# A nanobody against a DUF4157 domain-containing protein

This site mixes tyrosines and other hydrophobic side chains with both acidic and basic residues. A binder has to cover the nonpolar surface while giving any charge it buries a partner, or else leave that charge in water. The target is a DUF4157 domain-containing protein from Chryseosolibacter, possibly a single domain of it, and the binder is a nanobody.

Target sequence: MLPLKIYTRKRIFNYYTGLSFFIFIWISKLTKDETRLVRHEKIHFLQQVEMLFIFHWLLYAYFYIVSRAKGHGHYVAYRYNPFEIEAYDNEHDVNYLKTRGYFAWAGYVRKYHEFLSRNFEGLPRTRNTIY

Starting nanobody: QVQLQESGGGLVQAGDSLRLSCTTSGSTDGEYGVGWFRQAPGEEREFGASIDPIGYTYYADSVKGRFTISRDNAKNTVYLQMNSLKAEDTAVYYCAAWDVGSGPRESNYDYWGQGTQVTVSS

Predicted complex (target, then binder):
Amino acid sequence: MLPLKIYTRKRIFNYYTGLSFFIFIWISKLTKDETRLVRHEKIHFLQQVEMLFIFHWLLYAYFYIVSRAKGHGHYVAYRYNPFEIEAYDNEHDVNYLKTRGYFAWAGYVRKYHEFLSRNFEGLPRTRNTIY
Amino acid sequence: QVQLQESGGGLVQAGDSLRLSCTTSGSTDGEYGVGWFRQAPGEEREFGASIDPIGYTYYADSVKGRFTISRDNAKNTVYLQMNSLKAEDTAVYYCAAWDVGSGPRESNYDYWGQGTQVTVSS
């Protein structure tokens, strides 16, 4: 019965309501839609399984670091990582986990490159948000 | 506290268009994405569309191709252009906001408007 679900009372790292790592998913009790959140994190679990975990972690870090090296902040580097684009774009589809093809995240690499090349200069930056 | 106010609802005929507005006000010390939800009588609130601070849009399948979300940051207003309206689009439409600095979209629809009624007659 994988992945193993762990509930928390607080946001993970003071930011996230969910996290997927290895065979675990963490679900914050602060979430307002647990079913959607569990689906989102299970998408990340499938991404990890098909890439033997370690290759997913390395490639995730690669996409993130490249975005940061281009001058983007955490929000862009996180939210528009191809793995995150897949998860967010499909978290509302109740059938997605049943119909997902292997390496579906690869279909989002074009969107990643589109966002990687954008100039977000001139958008407001908050105290805790860097674009 | 962020406050949201919807406007633009009303009664229209099937096939017509309407444009809803969501204006944010109050203490705005963060950057906000906005989503539109709708709720028909006796049904649960349904996600429709969202736009984040950098302009990425996302649409539910039920409205894709007919609805367009956009924003005017100078006016602190997000628009929902609803075209080719159907009787099944009849609902109360709510805008909601999340602070991207406080968490990802799914965790942060913490601010909600009071809703605006859209009625589509056959």
């Amino acid at each position: 019965m994988l992945p193993l679900k762990i509930y928390t009372r607080k946001r993970i790292f003071n930011y996230y309501t969910g996290l997927s790592f290895f065979i675990f998913i963490w679900i914050s009790k602060l979430t307002k839609d647990e079913t959607r959140l569990v689906r989102h994190e299970k998408i990340h679990f499938l991404q990890q399984v098909e890439m033997l975990f370690i290759f997913h972690w390395l490639l995730y870090a690669y996409f993130y670091i490249v975005s940061r090296a281009k001058g983007h902040g955490h929000y862009v580097a996180y939210r528009y990582n191809p793995f995150e684009i897949e998860a967010y774009d499909n978290e509302h589809d109740v059938n997605y986990l049943k119909t997902r093809g292997y390496f579906a995240w690869a279909g989002y690499v074009r969107k990643y490159h589109e966002f990687l090349s954008r100039n977000f200069e001139g958008l407001p930056r908050t105290r805790n948000t860097i674009y | 506290q962020v406050q949201l106010q919807e406007s633009g609802g009303g009664l229209v005929q099937a096939g017509d268009s309407l444009r809803l507005s969501c204006t944010t006000s109050g203490s705005t010390d963060g950057e906000y994405g906005v989503g539109w939800f709708r709720q028909a009588p006796g049904e649960e609130r349904e996600f429709g569309a969202s736009i984040d601070p950098i302009g990425y849009t996302y649409y539910a399948d039920s409205v894709k191709g007919r609805f367009t979300i956009s924003r005017d940051n100078a006016k602190n207003t997000v628009y929902l252009q609803m075209n080719s309206l159907k009787a099944e689009d009849t609902a109360v439409y709510y805008c909601a906001a999340w602070d991207v600095g406080s968490g990802p979209r799914e965790s942060n629809y913490d601010y909600w408007g009071q809703g605006t009624q859209v009625t589509v007659s056959s």

All structures and effects on binding described here come from computer prediction, not from experiments. Numbering is sequential along each chain and follows no antibody scheme. Each step edits the nanobody and is compared with the parent, the best design so far.

## CDR3 and the outer contacts of CDR1 and CDR2

Step 1 makes Y58K in CDR2 and S107E in CDR3. Y58 lies against target D89 and hydrogen-bonds to its backbone, while S107 touches target T17 and bonds through its backbone to R11. Predicted affinity increases, and both edits are kept. K58 forms a salt bridge with target E91 and bonds to the Y88 backbone, whereas E107 only grazes R36. The new charge pair is a plausible cause, though the edits are not tested separately.

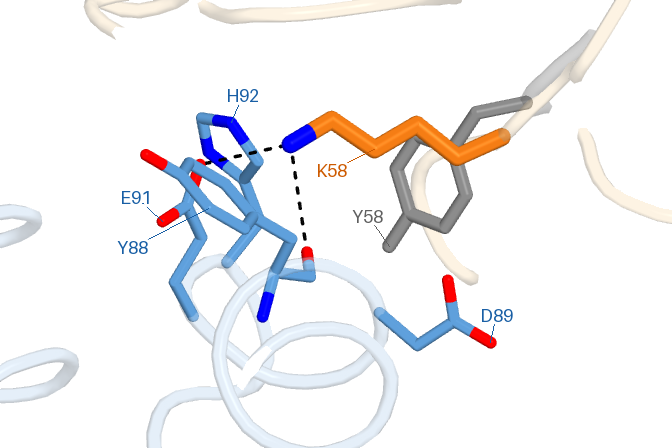
Y58K beside target Y88, D89, E91 and H92, with the old side chain gray, the new one orange and target residues blue. The close-ups each come from a single predicted structure, whose polar contacts are dashed; a bond that most other predictions lack is treated as absent in the text.

Step 2 combines E31L in CDR1 with R105W in CDR3. E31 rests on target R125 and T126, hydrogen-bonding to the latter, and R105 only brushes target Y16 and T17. Predicted binding is essentially unchanged, so the parent stays. L31 touches target P124, and W105 lies against Y75 and Y78. Added aromatic contact may offset the lost hydrogen bonds, or neither may matter much here.

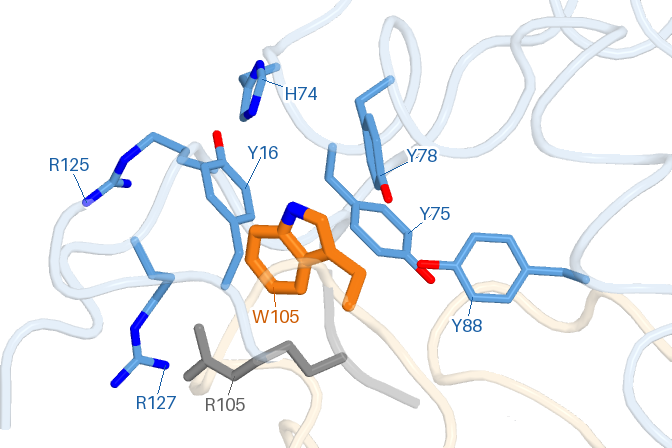
R105W among target Y16, H74, Y75, Y78 and Y88.

Step 3 makes P104L and R105G in CDR3. P104 sits against target Y15, Y16 and Y78, and R105 has only its glancing contacts. The pair is predicted to stabilize the complex and is carried forward. L104 reaches target Y15, H74, Y75 and Y78 and bonds through its backbone to Y88, while G105 makes little contact. Removing a proline and adding a glycine may let the loop settle against the aromatic rings.

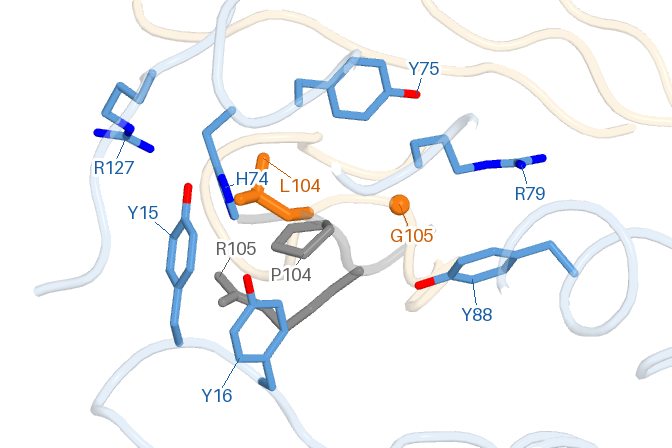
P104L and R105G near target Y15, Y16, H74, Y75, R79 and Y88.

Step 4 tries E31K and L104F. E31 lies along target P124, R125 and T126, bonding to the R125 backbone, and L104 holds the aromatic contacts just described. Predicted affinity hardly moves, and neither edit is kept. K31 touches only target P124, and F104 meets Y15, Y16 and H74. The larger ring seems to exchange neighbours without improving the fit.

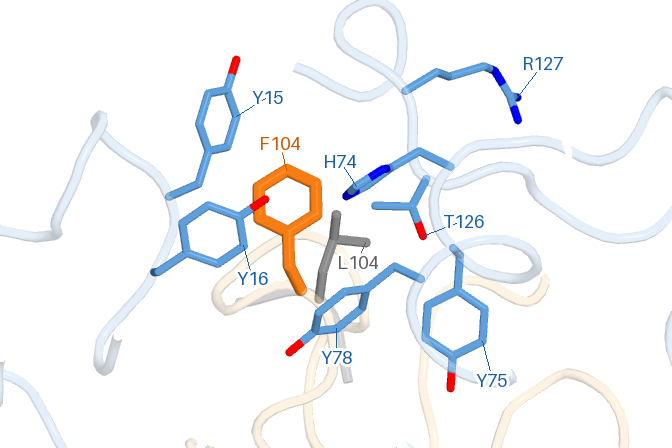
L104F with target Y15, Y16, H74, Y75 and Y78.

Step 5 pairs G105V with N108G, both in CDR3. G105 skims target Y75, R79 and Y88, while N108 rests on target K32 and bonds to its backbone. The modelled interaction is about as strong as before, and the parent stands. V105 makes fuller contact with target Y75 and R79, but G108 all but releases K32. A gain at one position could be cancelling a loss at the other.

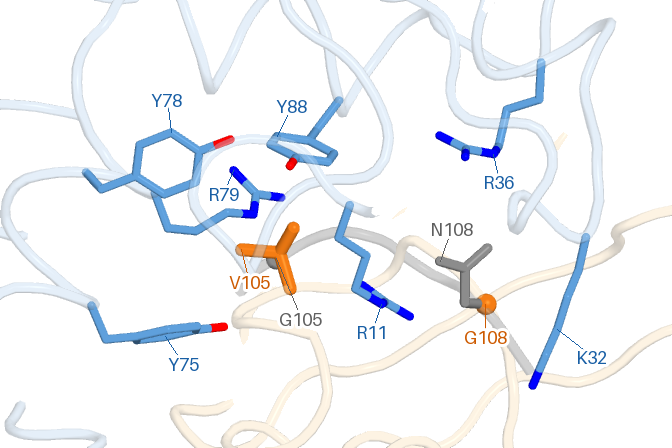
G105V and N108G near target K32, R36, Y75, R79 and Y88.

## Late CDR3 and the face of CDR2

Step 6 is the single edit D110K, at a CDR3 aspartate that forms a salt bridge with target K32. Predicted affinity decreases sharply, and the edit is dropped. K110 finds no stable partner, the nanobody shifts on the target, and its E106 loses hold of target T17. Replacing an attractive charge pair with a repulsive one probably unseats this end of the loop.

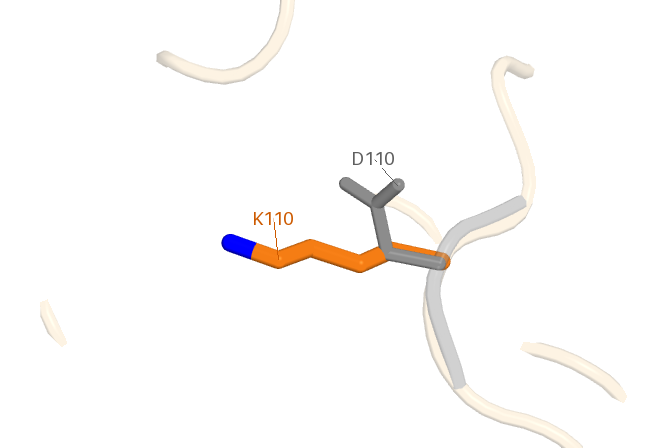
D110K, with the old binder laid onto the new pose and no target residue close enough to be drawn.

Step 7 makes I54A and K58D in CDR2. I54 nestles among target Y75, Y80, F115, F120 and L123 and bonds through its backbone to R118, while K58 pairs with target E91. Predicted binding is greatly reduced, and the parent is retained. The model cannot place this variant reliably, so its contacts are unknown. Alanine would leave the hydrophobic patch underfilled and aspartate would face another acid, and either could be responsible.

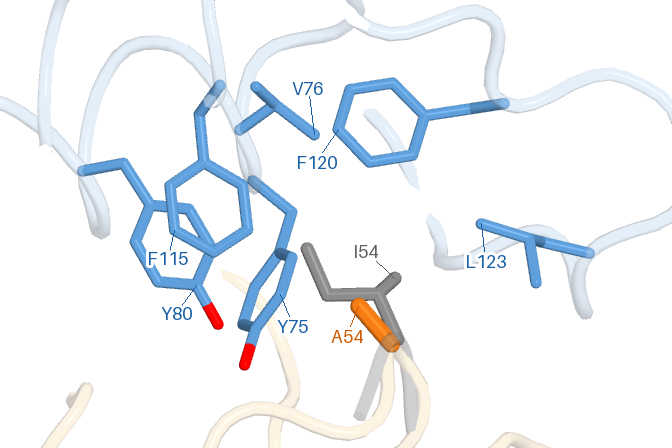
I54A, with the variant laid onto the earlier design's pose, among target Y75, Y80, F115, F120 and L123.

Step 8 introduces E106K and N108D. E106 touches and hydrogen-bonds to target T17, and N108 holds target K32 and its backbone. The modelled interaction gets stronger, making this variant the parent. K106 runs past target G18, L37 and Y88, bonds to H40 and Y78, and forms a salt bridge with E41. D108 keeps the target K32 contacts, bonds to T17 and T31, and pairs with R36. Each new charge finds an opposite charge and polar neighbours, so both may contribute.

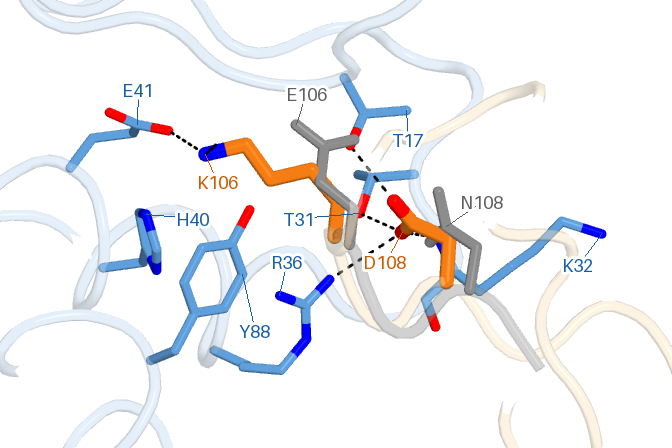
E106K and N108D with target T17, T31, K32, R36, H40, E41 and Y88.

## The CDR1 rim, CDR2 and positions 106 to 108

Step 9 makes G30R in CDR1, where the glycine scarcely meets target T126. Predicted binding is about the same, and the edit is not taken up. R30 comes near target R127, a like charge, and gains no favorable contact. At the rim, water probably screens the repulsion.

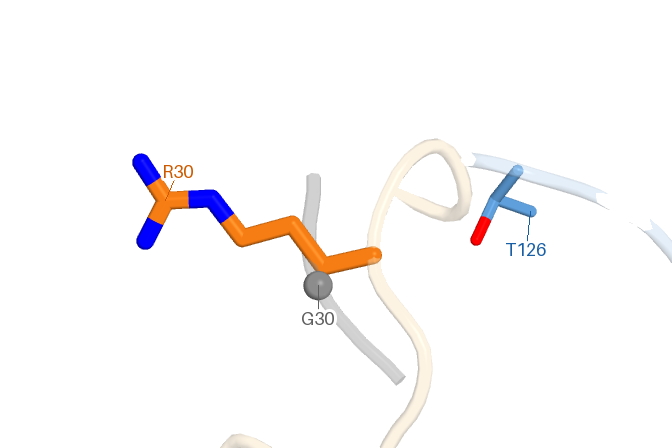
G30R beside target T126.

Step 10 combines Y56M and K58R in CDR2. Y56 lies against target Y80 and F115 and hydrogen-bonds to D89 and K111, while K58 bonds to target E91 and the Y88 backbone. The edits are predicted to destabilize the complex and are discarded. M56 retains target Y80 and F115 but has no hydroxyl for the polar partners. R58 preserves the lysine's bonds but approaches target R79. The missing hydrogen bonds, the like charge or both could explain the loss.

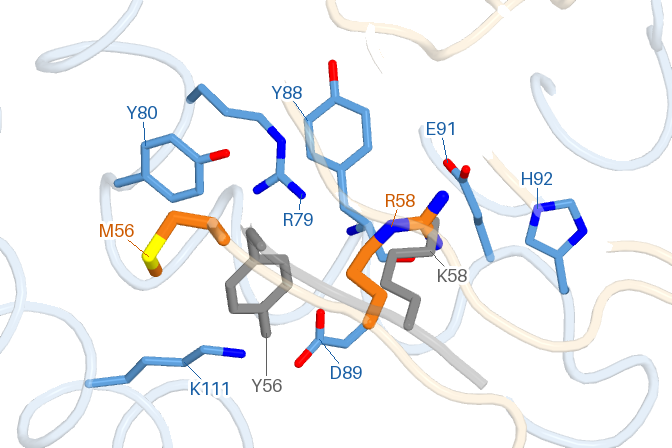
Y56M and K58R near target R79, Y80, Y88, D89, E91 and K111.

Step 11 makes E107Y and D108Y. E107 bonds through its backbone to target R36 and sits near E91, while D108 engages target T17, T31, K32 and R36. Predicted affinity decreases steeply, so the parent stays. Y107 leans on target R11 and T17, and Y108 on K32 and R36. The aspartate's bonds are gone, as is the salt bridge from nanobody D110 to target K32. Bulky rings appear to be poor substitutes in this polar region.

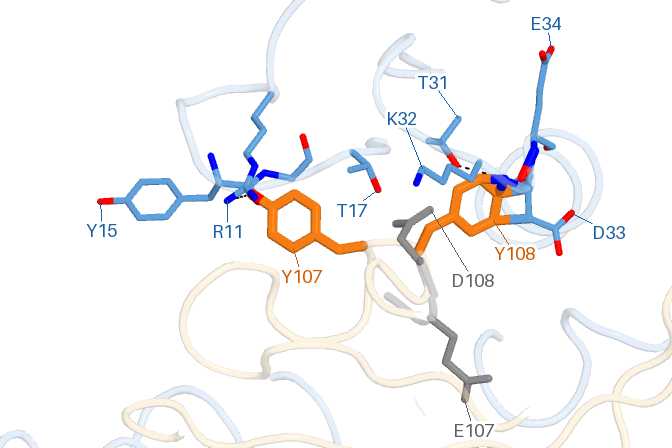
E107Y and D108Y near target R11, T17, T31, K32 and D33.

Step 12 applies K58Y, restoring the starting residue, together with K106S. K58 pairs with target E91, and K106 reaches target H40, E41 and Y78. The modelled interaction gets much weaker, and both lysines stay in the parent. Y58 returns to target D89, and S106 keeps only a backbone bond to Y88. Nanobody E107 gains a salt bridge with target R79, but this apparently cannot make up for the lysines, whose separate shares remain unknown.

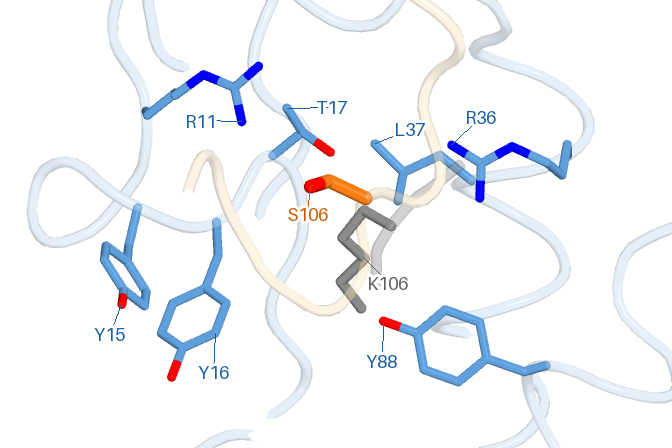
K106S among target Y16, T17, R36, L37 and Y88.

## Around target Y131 and E91

Step 13 is E31I alone. In this parent, E31 touches target P124, T129 and Y131 and hydrogen-bonds to Y131. Predicted binding is strongly reduced, and the edit is rejected. I31 has no lasting contact, the pose moves, and nanobody F47 leaves target H92. Leucine and lysine were tolerated here, but alongside other edits and in parents lacking the bond to Y131. That bond may matter more now, or isoleucine's branching may suit the loop poorly.

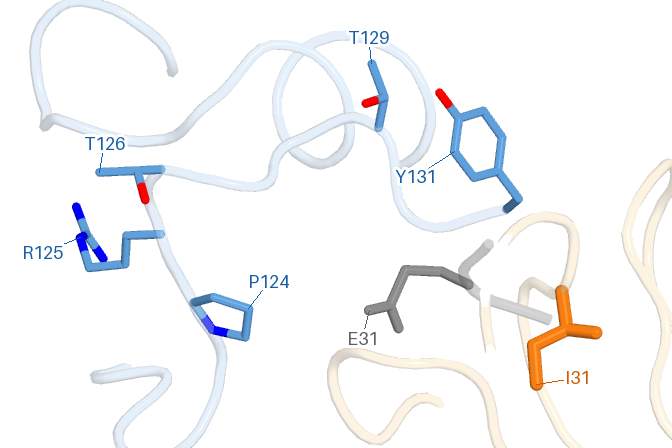
E31I next to target P124, R125, T126, T129 and Y131.

Step 14 makes V100I in CDR3, where the valine rests on target Y75. Predicted affinity holds roughly level, and valine is retained. I100 keeps that contact and also reaches target Y131. There seems to be room for the extra carbon, but little reward for it.

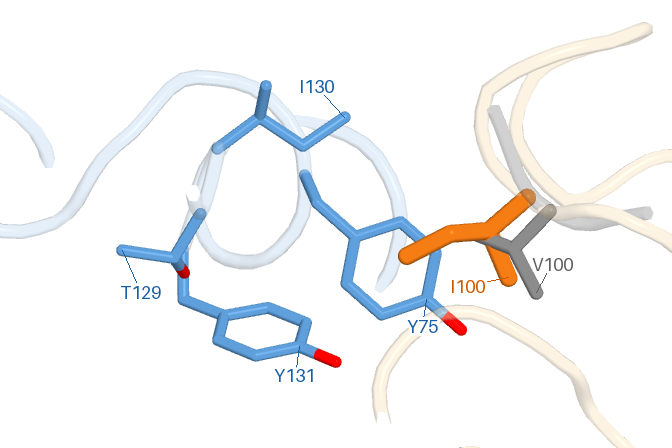
V100I near target Y75, T129, I130 and Y131.

Step 15 pairs P53F with Y56D in CDR2. P53 lightly contacts target Y75, L123 and Y131, while Y56 spans target Y80, D89, K111 and F115. The variant is predicted to destabilize the complex severely and is set aside. No trustworthy binding arrangement emerges. Aspartate would remove a ring and put an acid near target D89, while phenylalanine could crowd the turn or alter its shape.

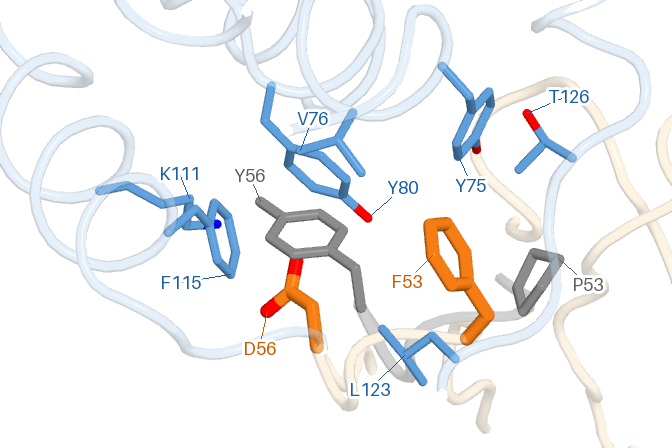
P53F and Y56D near target Y75, Y80, K111, F115 and L123.

Step 16 makes P53L and E107T. P53 has the same light contacts, and E107 has its backbone bond to target R36 and lies near the like charge of E91. Predicted binding is much reduced, and the parent is unchanged. T107 hydrogen-bonds to target E91 and L53 just reaches L123, but nanobody E31 and I54 lose their contacts with target Y131. Proline may shape CDR2 for its neighbours, although neither replacement of it is tested alone.

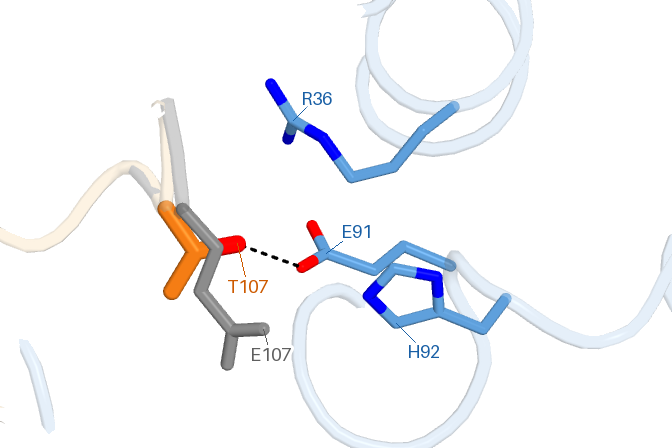
E107T with target R36, E91 and H92.

## CDR3 beside target Y16 and T17

Step 17 is the single edit L104V. The leucine touches target Y15, Y16, H74 and Y78. Predicted affinity increases, and the valine is carried forward. V104 touches only target Y16 and Y78, while nanobody K106 trades its packing against target Y88 for Y16. The contacts do not clearly explain the gain, but a compact side chain may seat the loop better now that K106 is present.

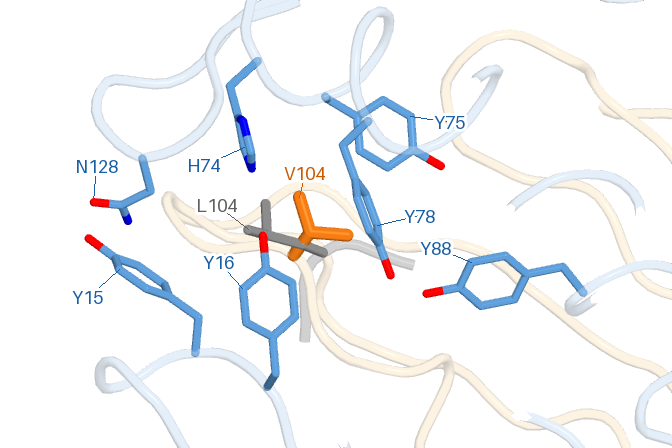
L104V among target Y15, Y16, H74, Y75, Y78 and Y88.

Step 18 combines V104T and D108I. V104 sits against target Y16 and Y78, and D108 bonds to target T17, T31, K32 and R36. The modelled interaction gets far weaker, so neither edit is kept. T104 leaves the tyrosines for target R11, and I108 merely rests on T17. A polar group at an aromatic patch and a hydrocarbon at a polar one are both plausible mismatches.

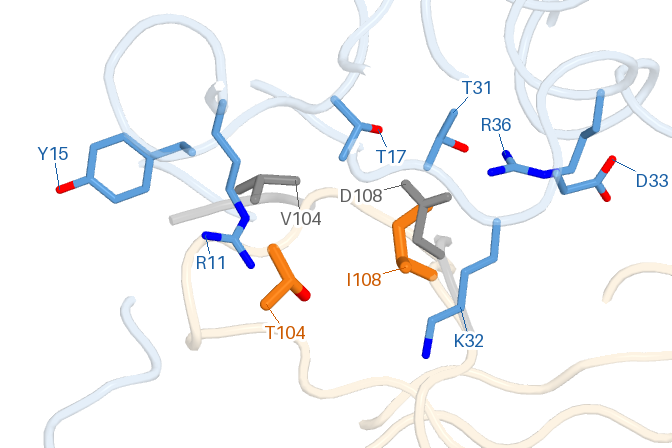
V104T and D108I near target R11, Y15, T17, T31, K32 and R36.

## The whole interface

The best design comes from step 17 and carries Y58K, P104V, R105G, E106K, S107E and N108D. Its predicted binding is greatly improved over the start, and its interface is modelled with confidence.

Final nanobody: QVQLQESGGGLVQAGDSLRLSCTTSGSTDGEYGVGWFRQAPGEEREFGASIDPIGYTKYADSVKGRFTISRDNAKNTVYLQMNSLKAEDTAVYYCAAWDVGSGVGKEDYDYWGQGTQVTVSS

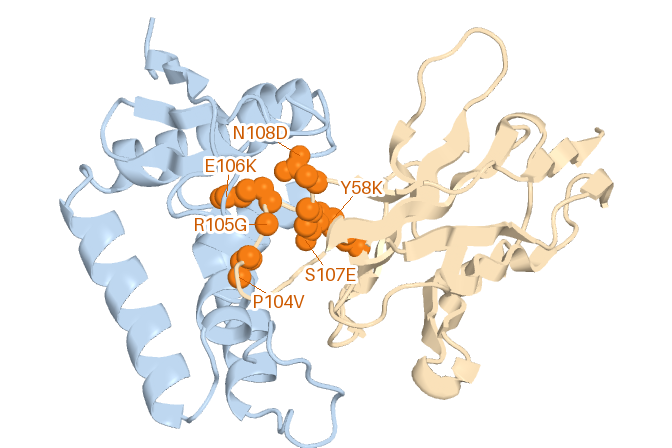
The whole final complex, with the target pale blue, the binder pale orange and side chains that differ from the start as orange spheres.

The predictions favor a binder that covers the target's aromatic surface and matches the charges around it. In CDR2, I54 supplies hydrophobic bulk against target Y80, F115, F120 and L123. Y56 offers both a ring and a hydroxyl for target D89 and K111, and P53 is best left in place. In CDR3, a compact nonpolar residue at 104 suits target Y16 and Y78.

The favored charges are lysines at 58 and 106, facing target E91 and E41, and aspartates at 108 and 110, facing target R36 and K32. In the final model, nanobody E107 also pairs with target R79, and E31 bonds to target T126 and Y131. Much of this evidence comes from paired edits, with only positions 31, 104 and 110 shown to matter individually.

The predictions argue against a positive charge at 110, isoleucine at 31, shrinking the CDR2 hydrophobic residues, and replacing the charges at 58, 106 and 108 with neutral side chains. Extra bulk at 30, 100 or 105 brings no evident benefit.